A helical minibinder against Soj

An arginine near the C-terminal end of Soj, just where a loop turns into a helix, offers a binder both a positive charge and a long side chain to lean against. It marks one edge of the site studied here, on the sporulation initiation inhibitor protein Soj from Syntrophorhabdus sp. PtaB.Bin047. Every structure and outcome described was predicted by computer rather than measured in an assay.

The target sequence was: MIISIANPKGGVGKTTLAVNLAATIIAKSPDTRILELDLQRSSSLWAGYRAQAGITPVIPVSTVNSIKQIPPVTSSYRGNPKSFLVVDCGGIDSDYNRSAMSVSDLVVVPVRPSQVEVFALSRTSSVLKAVGKVGHVFNCGAFPASISKVNDLMEFIRNTDGYKLLNTVVRFRADYQDAYAEGKSVIEYSKGSRAAGEILALTNEIRRLLKRRANG

The starting binder, 91 residues long, was: SRSDTADTFLDLFEFYAEGKLAGEMSDGDAEYHRETLGLLLERIIRERDRRRRRGPNEEEDREVEAMERMVRAAYEGLDDDVLDEFRRLAQ

Computed backbone of the complex, before any changes:
Amino acid sequence: MIISIANPKGGVGKTTLAVNLAATIIAKSPDTRILELDLQRSSSLWAGYRAQAGITPVIPVSTVNSIKQIPPVTSSYRGNPKSFLVVDCGGIDSDYNRSAMSVSDLVVVPVRPSQVEVFALSRTSSVLKAVGKVGHVFNCGAFPASISKVNDLMEFIRNTDGYKLLNTVVRFRADYQDAYAEGKSVIEYSKGSRAAGEILALTNEIRRLLKRRANG
Amino acid sequence: SRSDTADTFLDLFEFYAEGKLAGEMSDGDAEYHRETLGLLLERIIRERDRRRRRGPNEEEDREVEAMERMVRAAYEGLDDDVLDEFRRLAQ
């Protein structure tokens, strides 16, 4: 199973989501790794912190040197319910990101309910359509959220082909940066926290979606 | 089969109950999760009311009533009856 993160401009960093999803998935599915496409190597740096701290399980991070390497390094994960690949695509839409989305079983799209980010969904929708994928949007807006802006996002998703809305809301907090610095997920860093509950719910919703695709 | 919203509710209720009973959850974090469960329940009820246009579903109505009891117990105090109800529904 391959999960790609299509991160609109101004959202939470894809690395934060990638490391938290991978660390939560690996607890139930030991064959889980990150594919890092970002030249900043932020997922590899996090895994280095994790190894230095002696935290288990180890979460492997793979890299590629060219777009041509994406199909062969991803093929064993594609449609496989026993193994998981979380793709950290980097910050900018590129041929790498399009190639990663084209091979993915699921594309997740973190969105803040704002006019700027809702407009960015139209551009992301065109890329998703071009690779034949549905974007699974979740609200990651500030807390408390504007009811009118949340309703505008929901209306846009209902009226736009190629998107579906997830139930989970994730508020990005200082806990994510603090956890990252220790090579931890937010669940490992602070059990019972608001962030831990949100990441667990997101991960479980993603796993249910992937299970339905494998069965259908 | 249960909706995605209902499955998300049950995952968060389990997380809340485990964290609360283990003493791993601050009062502020516990309140946040209770409010989130309440918002999910409100959405579950709206989704059910839309489906009721095609006729009532007694199994769905019983599941909603169980989730209402779970939210009430999150505010008033978790007990063995609500935890057993959760386990039966989550299977």

That arginine, Soj's Arg194, was surrounded by Gly28, Asp29, Tyr32 and His33 from the binder's second helix. The binder's first helix lay along the target helix that follows, with Leu12 against Soj's Gly197 and Ala201, Phe15 beside it, and Asp4, Asp7 and Asp11 paired with target arginines farther on. A binder loop passed Soj's Lys191 and Gly192. Each mutant was made from the best design so far and compared with it.

The first mutant combined Gly28Asp and Gly55His. The binder's Gly28 had formed a backbone hydrogen bond to Soj's Arg194, while Gly55 lay in a loop with no lasting hold on the target. The mutant ranked lower, and the starting design was kept. Asp28 only grazed Arg194 and His55 stayed clear of Soj, although Phe15 picked up a contact with the target's Lys191. An acid placed near an arginine does not necessarily pair with it. The lost hydrogen bond may explain the result, but an indirect effect of His55 could not be excluded.

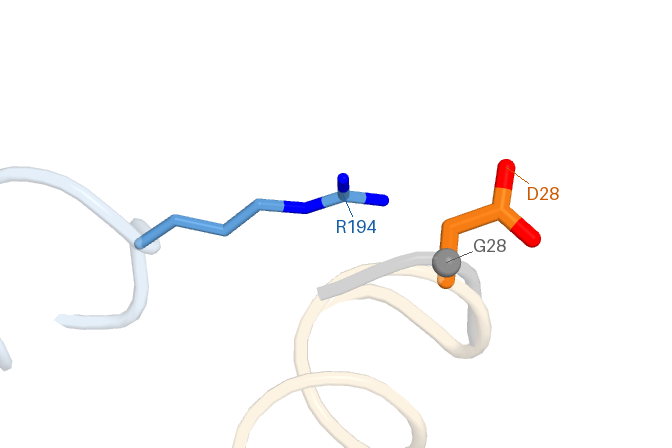
Gly28Asp beside Soj's Arg194, with the old side chain gray, the new one orange and the target's residues blue, as in all the close-ups. These views use one predicted model apiece and draw its polar contacts as dashes; the description keeps to bonds found in a majority of the models.

Next came Asp7Glu with Phe15Leu. Asp7 had made a salt bridge to Soj's Arg208, and the ring of Phe15 had rested on the target's Gly192, Ala196, Gly197 and Leu200. Together the mutations were expected to hurt badly. The complex could no longer be predicted reliably, so no new contacts could be read from it. Both substitutions look conservative, yet glutamate holds its charge farther from the backbone and leucine lacks a flat ring. Either difference could have mattered.

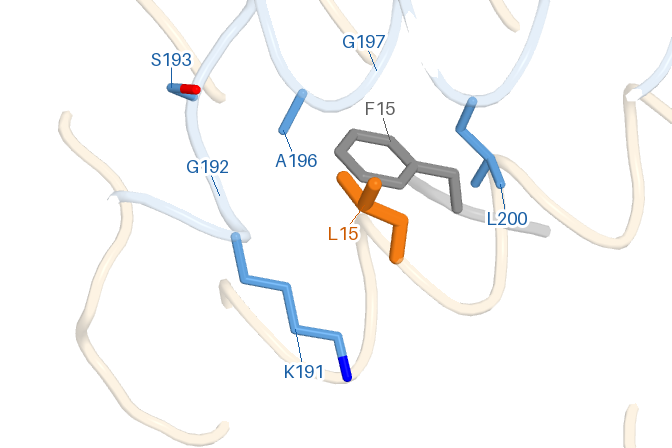
Phe15Leu, with Soj's Lys191, Gly192, Ser193, Ala196, Gly197 and Leu200.

Asp11His was then paired with Phe15Ser. Asp11 had linked neighboring turns of the target helix, hydrogen bonding to Asn204 and forming a salt bridge with Arg208, while Phe15 covered the patch around Gly197. This mutant ranked far lower, and its position on Soj was uncertain. Histidine cannot supply the negative charge, and serine offers little nonpolar surface, so both polar and hydrophobic contacts had probably suffered.

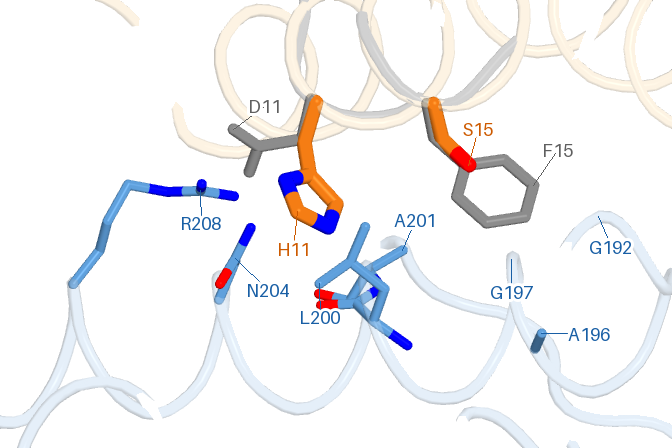
Phe15Ser and Asp11His laid onto the earlier design's pose, near Soj's Gly192, Gly197, Leu200, Asn204 and Arg208.

Phe15Lys and Tyr32His altered an aromatic residue on each binding helix. Across the interface from Phe15 and its nonpolar patch, Tyr32 had hydrogen bonded to Soj's Arg173 and Glu198 and leaned against Arg194 and Glu198. The ranking fell steeply, with no dependable placement of the binder. Lysine would bring a charge onto a largely nonpolar surface, and histidine is too short to reach as far as a tyrosine hydroxyl. Their separate costs remained unknown.

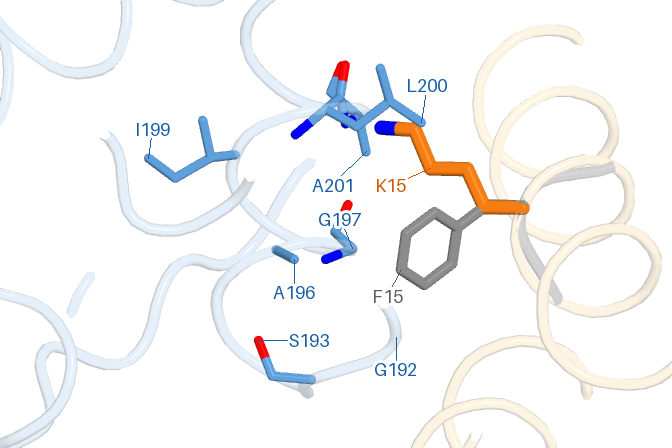
Phe15Lys laid onto the earlier design's pose, among Soj's Gly192, Ala196, Gly197, Leu200 and Ala201.

The single mutation Glu24Ser changed a binder loop residue that had only brushed the target's Lys191 and Gly192. It was expected to hurt and was not kept. Ser24 brushed the same residues, so the contacts did not explain the decline. One possibility is that a negative charge near Lys191 contributes even without a stable salt bridge.

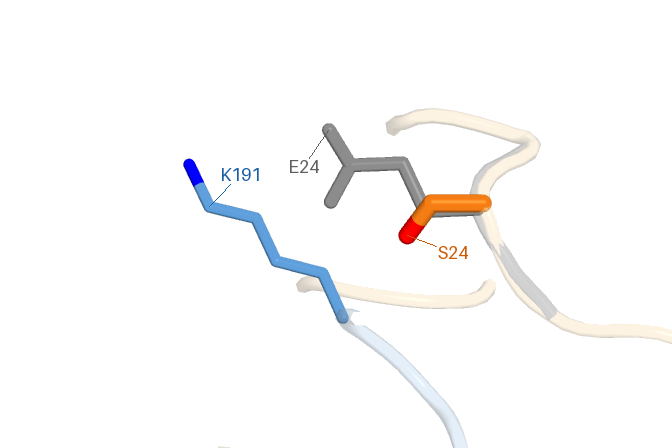
Glu24Ser next to Soj's Lys191.

Arg43Gln tested the binder's second helix, where Arg43 had hydrogen bonded to Asn167 in a target loop. The mutant ranked below the best design so far. Gln43 made only glancing contact with Asn167. Glutamine can donate hydrogen bonds too, but it is shorter than arginine, which suggested that reach mattered here.

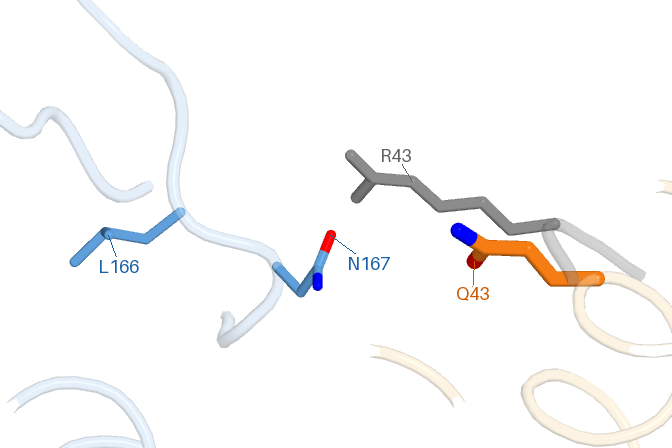
Arg43Gln, with Soj's Leu166 and Asn167.

Tyr32His and Arg43His were tried together, replacing the tyrosine that bridged Soj's Arg173 and Glu198 and the arginine that reached its Asn167. A large drop in rank followed, and the prediction failed to settle on a binding arrangement. Both side chains had been shortened, plausibly breaking hydrogen bonds at separate points along the second helix. Tyr32His had now appeared in two poor mutants, though never on its own.

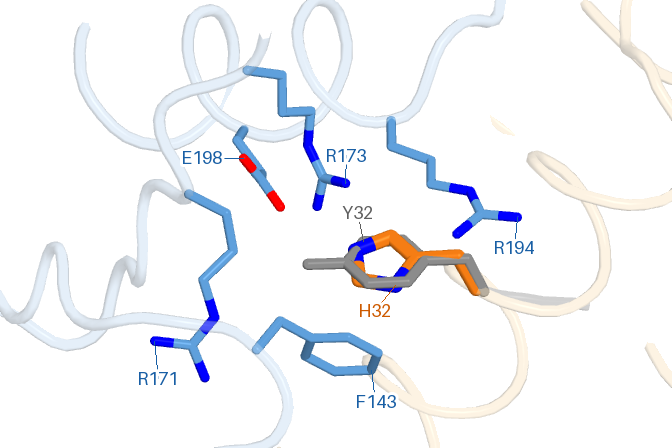
Tyr32His laid onto the earlier design's pose, near Soj's Arg171, Arg173, Arg194 and Glu198.

Another mutant carried Glu24Gly and Asp29Trp. Glu24 had lain lightly against the target loop, whereas Asp29 had pressed against Soj's Ser193 and Arg194 and formed a salt bridge with the latter. The pair was expected to hurt greatly, and the modelled complex was too uncertain to interpret. Tryptophan can stack against arginine, but here it would remove an ion pair and add considerable bulk. Glycine may also have loosened the binder's loop.

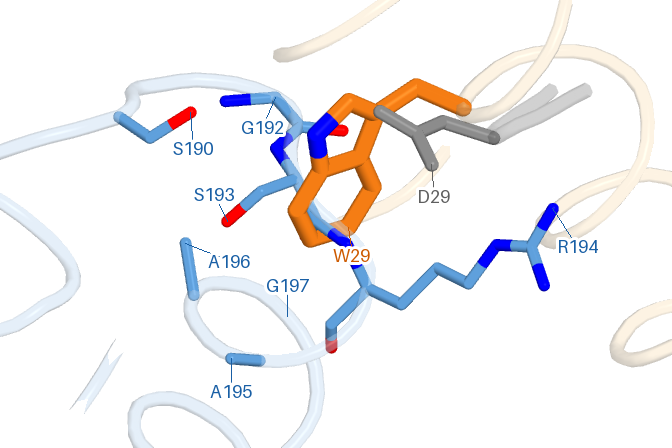
Asp29Trp laid onto the earlier design's pose, beside Soj's Gly192, Ser193 and Arg194.

Asp4Glu was combined with Phe15Gln. Asp4 had formed a salt bridge with Soj's Arg212 and a backbone hydrogen bond with Asn167, while sitting close to the like charge of Glu205; Phe15 had covered the nonpolar patch. This design also ranked much lower and lacked a trustworthy docked structure. Glu4 kept the charge but could have shifted it. Gln15 made the larger chemical change, offering a polar amide to a surface better suited to hydrocarbon.

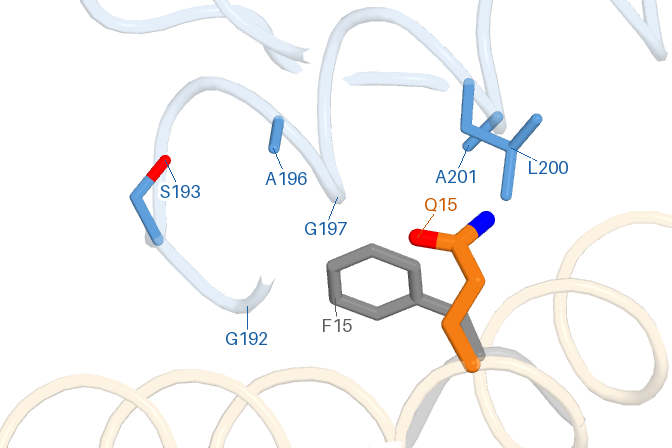
Phe15Gln laid onto the earlier design's pose, with Soj's Gly192, Ala196, Gly197 and Leu200.

Arg43Asp reversed the charge of the binder residue that had hydrogen bonded to Soj's Asn167. The change was expected to hurt. Asp43 kept no consistent contact with the target. Neutral glutamine and acidic aspartate had now both lowered the rank, and since both fell short of Asn167, loss of the long hydrogen bond donor was the simplest shared explanation.

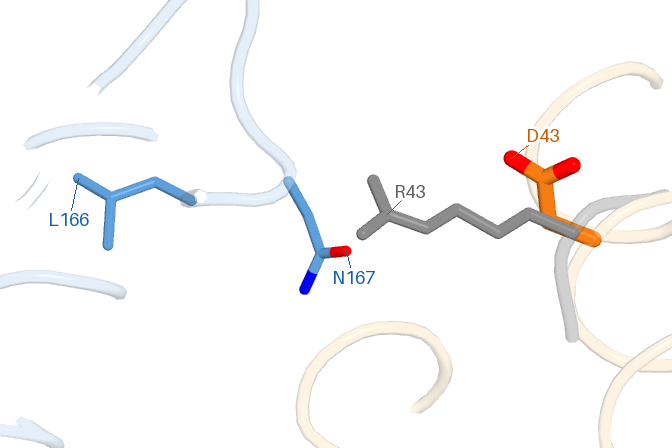
Arg43Asp, with Soj's Leu166 and Asn167.

Phe15Ser was then made alone, removing the ring that had lain over Soj's Gly192, Ala196, Gly197 and Leu200. The mutant ranked far lower, with no reliable position for the binder. This one substitution was therefore enough to disrupt the predicted interface. Glycine and alanine leave a shallow, open area on a protein's surface, and a broad ring can cover it and lie close to the backbone. Serine probably left that area bare. The result made position 15 a likely contributor in the earlier double mutants that changed it, without clearing the accompanying mutations.

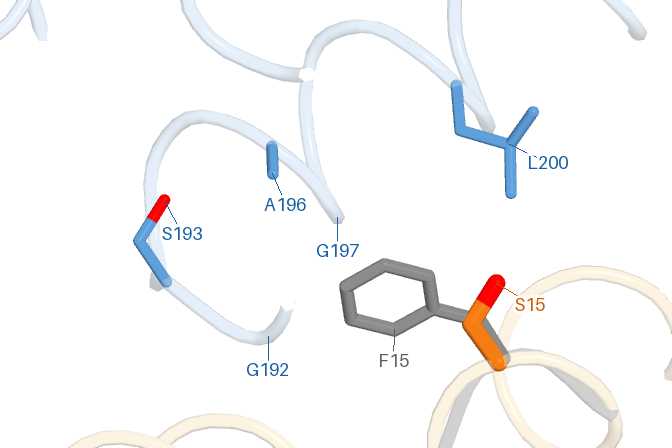
Phe15Ser laid onto the earlier design's pose, facing Soj's Gly192, Ser193, Ala196, Gly197 and Leu200.

Asp4Thr with Phe15His removed the acid that had paired with Soj's Arg212 and exchanged the phenyl ring over Gly197 for an imidazole. Again the rank dropped sharply and the binder's placement was in doubt. Histidine is flat, but smaller and more polar than phenylalanine, so a ring alone may not satisfy this patch. The loss of charge at position 4 was a competing explanation.

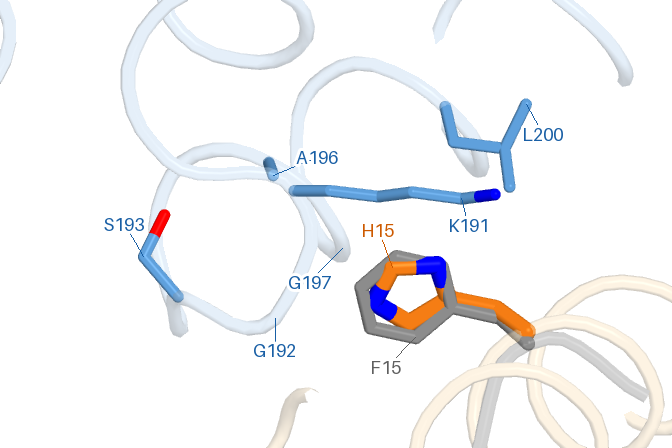
Phe15His, with Soj's Lys191, Gly192, Ala196, Gly197 and Leu200.

Glu24Gln and Asp29Tyr neutralized the binder acid that skirted Soj's Lys191 and the one that formed a salt bridge with Arg194. They were expected to hurt severely, and no convincing complex emerged. As with tryptophan, an aromatic residue at position 29 had been accompanied by loss of the charge at 24. Both mutants suggested that this basic edge of the target prefers acidic partners, but neither apportioned the effect.

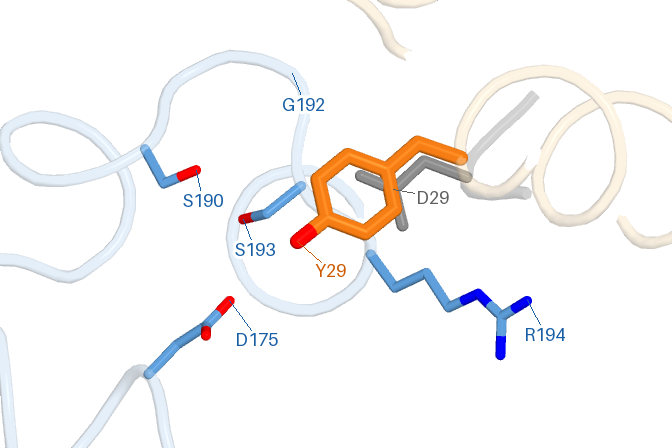
Asp29Tyr, near Soj's Asp175, Gly192, Ser193 and Arg194.

Asp7Glu returned, this time with Met25Phe. Asp7 had paired with the target's Arg208, and Met25, in the binder loop, had nestled against Gly192. The mutant ranked far below the starting design, which was still the best design so far. Its structure on Soj was too doubtful to yield contacts. A rigid ring may fit poorly where flexible methionine had fitted, or the longer acid may have disturbed the salt bridge.

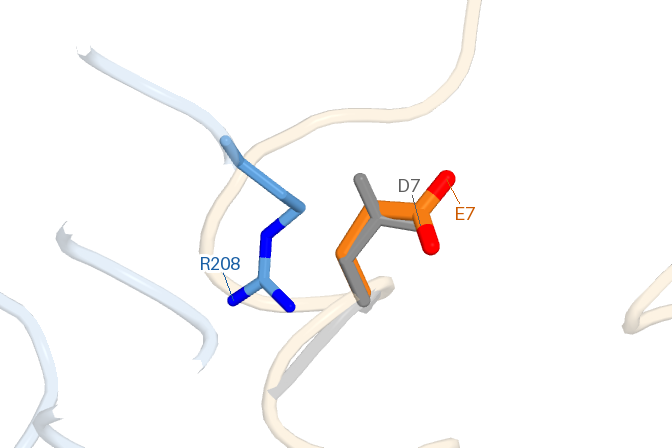
Asp7Glu beside Soj's Arg208.

Gly19Asn added a side chain to the binder's first helix, one turn beyond Phe15, at a position that had made no persistent contact with Soj. The mutant ranked higher and became the best design so far. Asn19 rested against the target's Gly192. In addition, Phe15 reached Lys191, and the backbone of Glu24 hydrogen bonded to the backbone of Gly192. The new side chain apparently filled a gap and helped seat the binder against the target loop. The Phe15 contact with Lys191 was unlikely to be the whole reason, since the lower-ranking first mutant had it too.

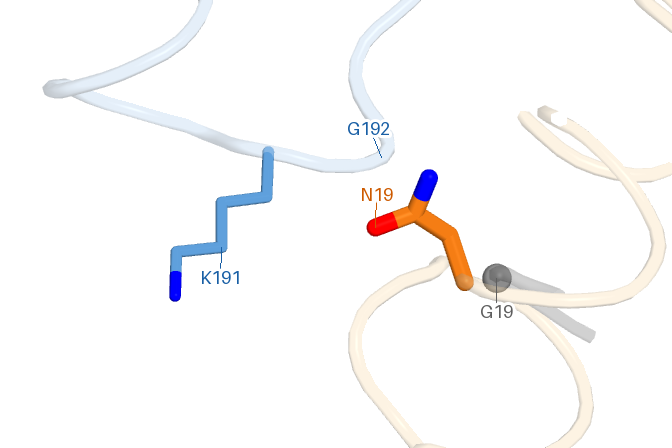
Gly19Asn, with Soj's Lys191 and Gly192.

On this new background, Thr8Trp was combined with Asn19Thr. Thr8 had hydrogen bonded to Soj's Arg208, and Asn19 had touched Gly192. The combination was expected to hurt substantially, so the Gly19Asn design was retained. Trp8 spread over the target's Asn167, Thr168 and Ala201, and Thr19 met both Lys191 and Gly192. Asp11 formed a hydrogen bond to Asn204, which it had lacked in the Gly19Asn design, and Glu24 gained a salt bridge to Lys191. However, the hydrogen bonds from position 8 to Arg208 and from Thr5 to Asn167 were gone. The bulky indole may have displaced the first helix, although Thr19 could share the responsibility. Added contacts had not made a better predicted interface.

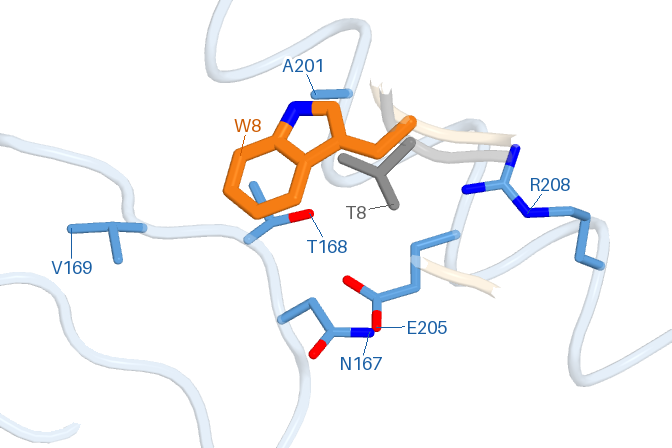
Thr8Trp, among Soj's Asn167, Thr168, Ala201, Glu205 and Arg208.

Thr5Val and Glu24Asp were also made on the Gly19Asn design. Thr5 had hydrogen bonded to Soj's Asn167, and Glu24 had bonded to Gly192 through its backbone. This mutant ranked higher, and both mutations were carried forward. Val5, similar in shape to threonine but without the hydroxyl, lay against Asn167. Asp24 preserved the backbone bond and settled against Lys191, while Asp11 regained its hydrogen bond to Asn204. A shorter acid may fit the loop more closely while keeping the charge that serine had lacked, but the gain could not be assigned to either mutation alone.

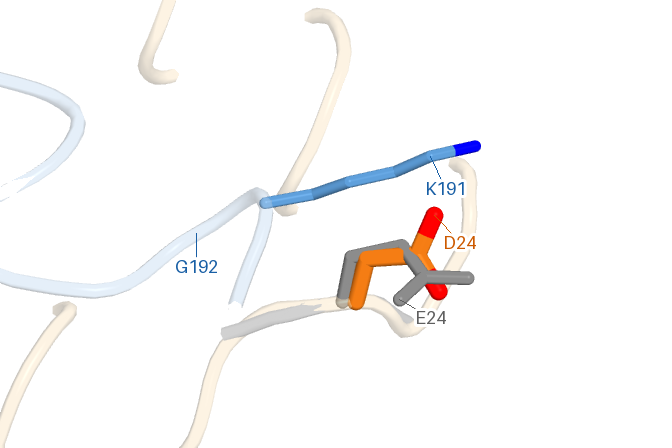
Glu24Asp, with Soj's Lys191 and Gly192.

The best design overall thus carried Thr5Val, Gly19Asn and Glu24Asp. It ranked far higher than the starting design, and its interface was predicted with confidence.

Its sequence was: SRSDVADTFLDLFEFYAENKLAGDMSDGDAEYHRETLGLLLERIIRERDRRRRRGPNEEEDREVEAMERMVRAAYEGLDDDVLDEFRRLAQ

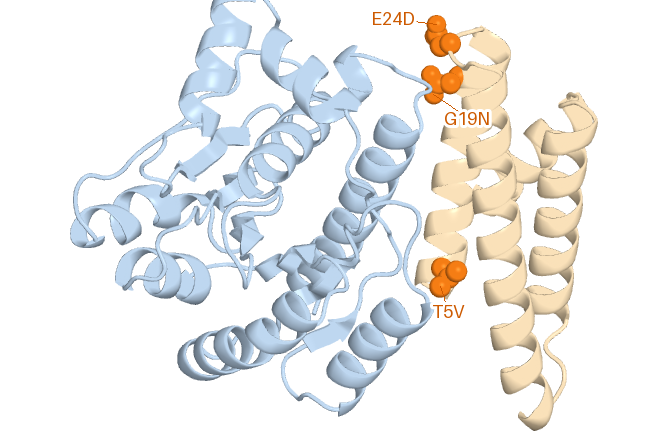
The whole final complex, with Soj pale blue, the binder pale orange and the side chains that differ from the start shown as orange spheres.

Against this site on Soj, the predictions favored a hydrophobic center bordered by acids and hydrogen bonding groups. The clearest preference was for the binder's Phe15 over the target's Gly192, Ala196, Gly197 and Leu200, with Leu12 alongside. At the target's Lys191 and Gly192, they favored Asn19 over glycine, with an acidic residue at 24 and Met25 completing the contact. Toward Asn167 they favored the long Arg43, and accepted valine at position 5 in the company of Asp24.

The remaining preferences were less certain, because those positions were changed only in pairs or left untouched. The best design kept Asp4, Asp7, Thr8 and Asp11 facing Soj's Asn204, Arg208 and Arg212, and Asp29, Tyr32 and His33 around its Arg194, with the tyrosine also bonding to Arg173 and Glu198. The predictions argued against a small polar residue at 15, shorter side chains at 43 and serine at 24. More tentatively, they disfavored every other replacement tried for Phe15, histidine at 32, loss or lengthening of the interface aspartates, and bulky aromatics at 8, 25 and 29.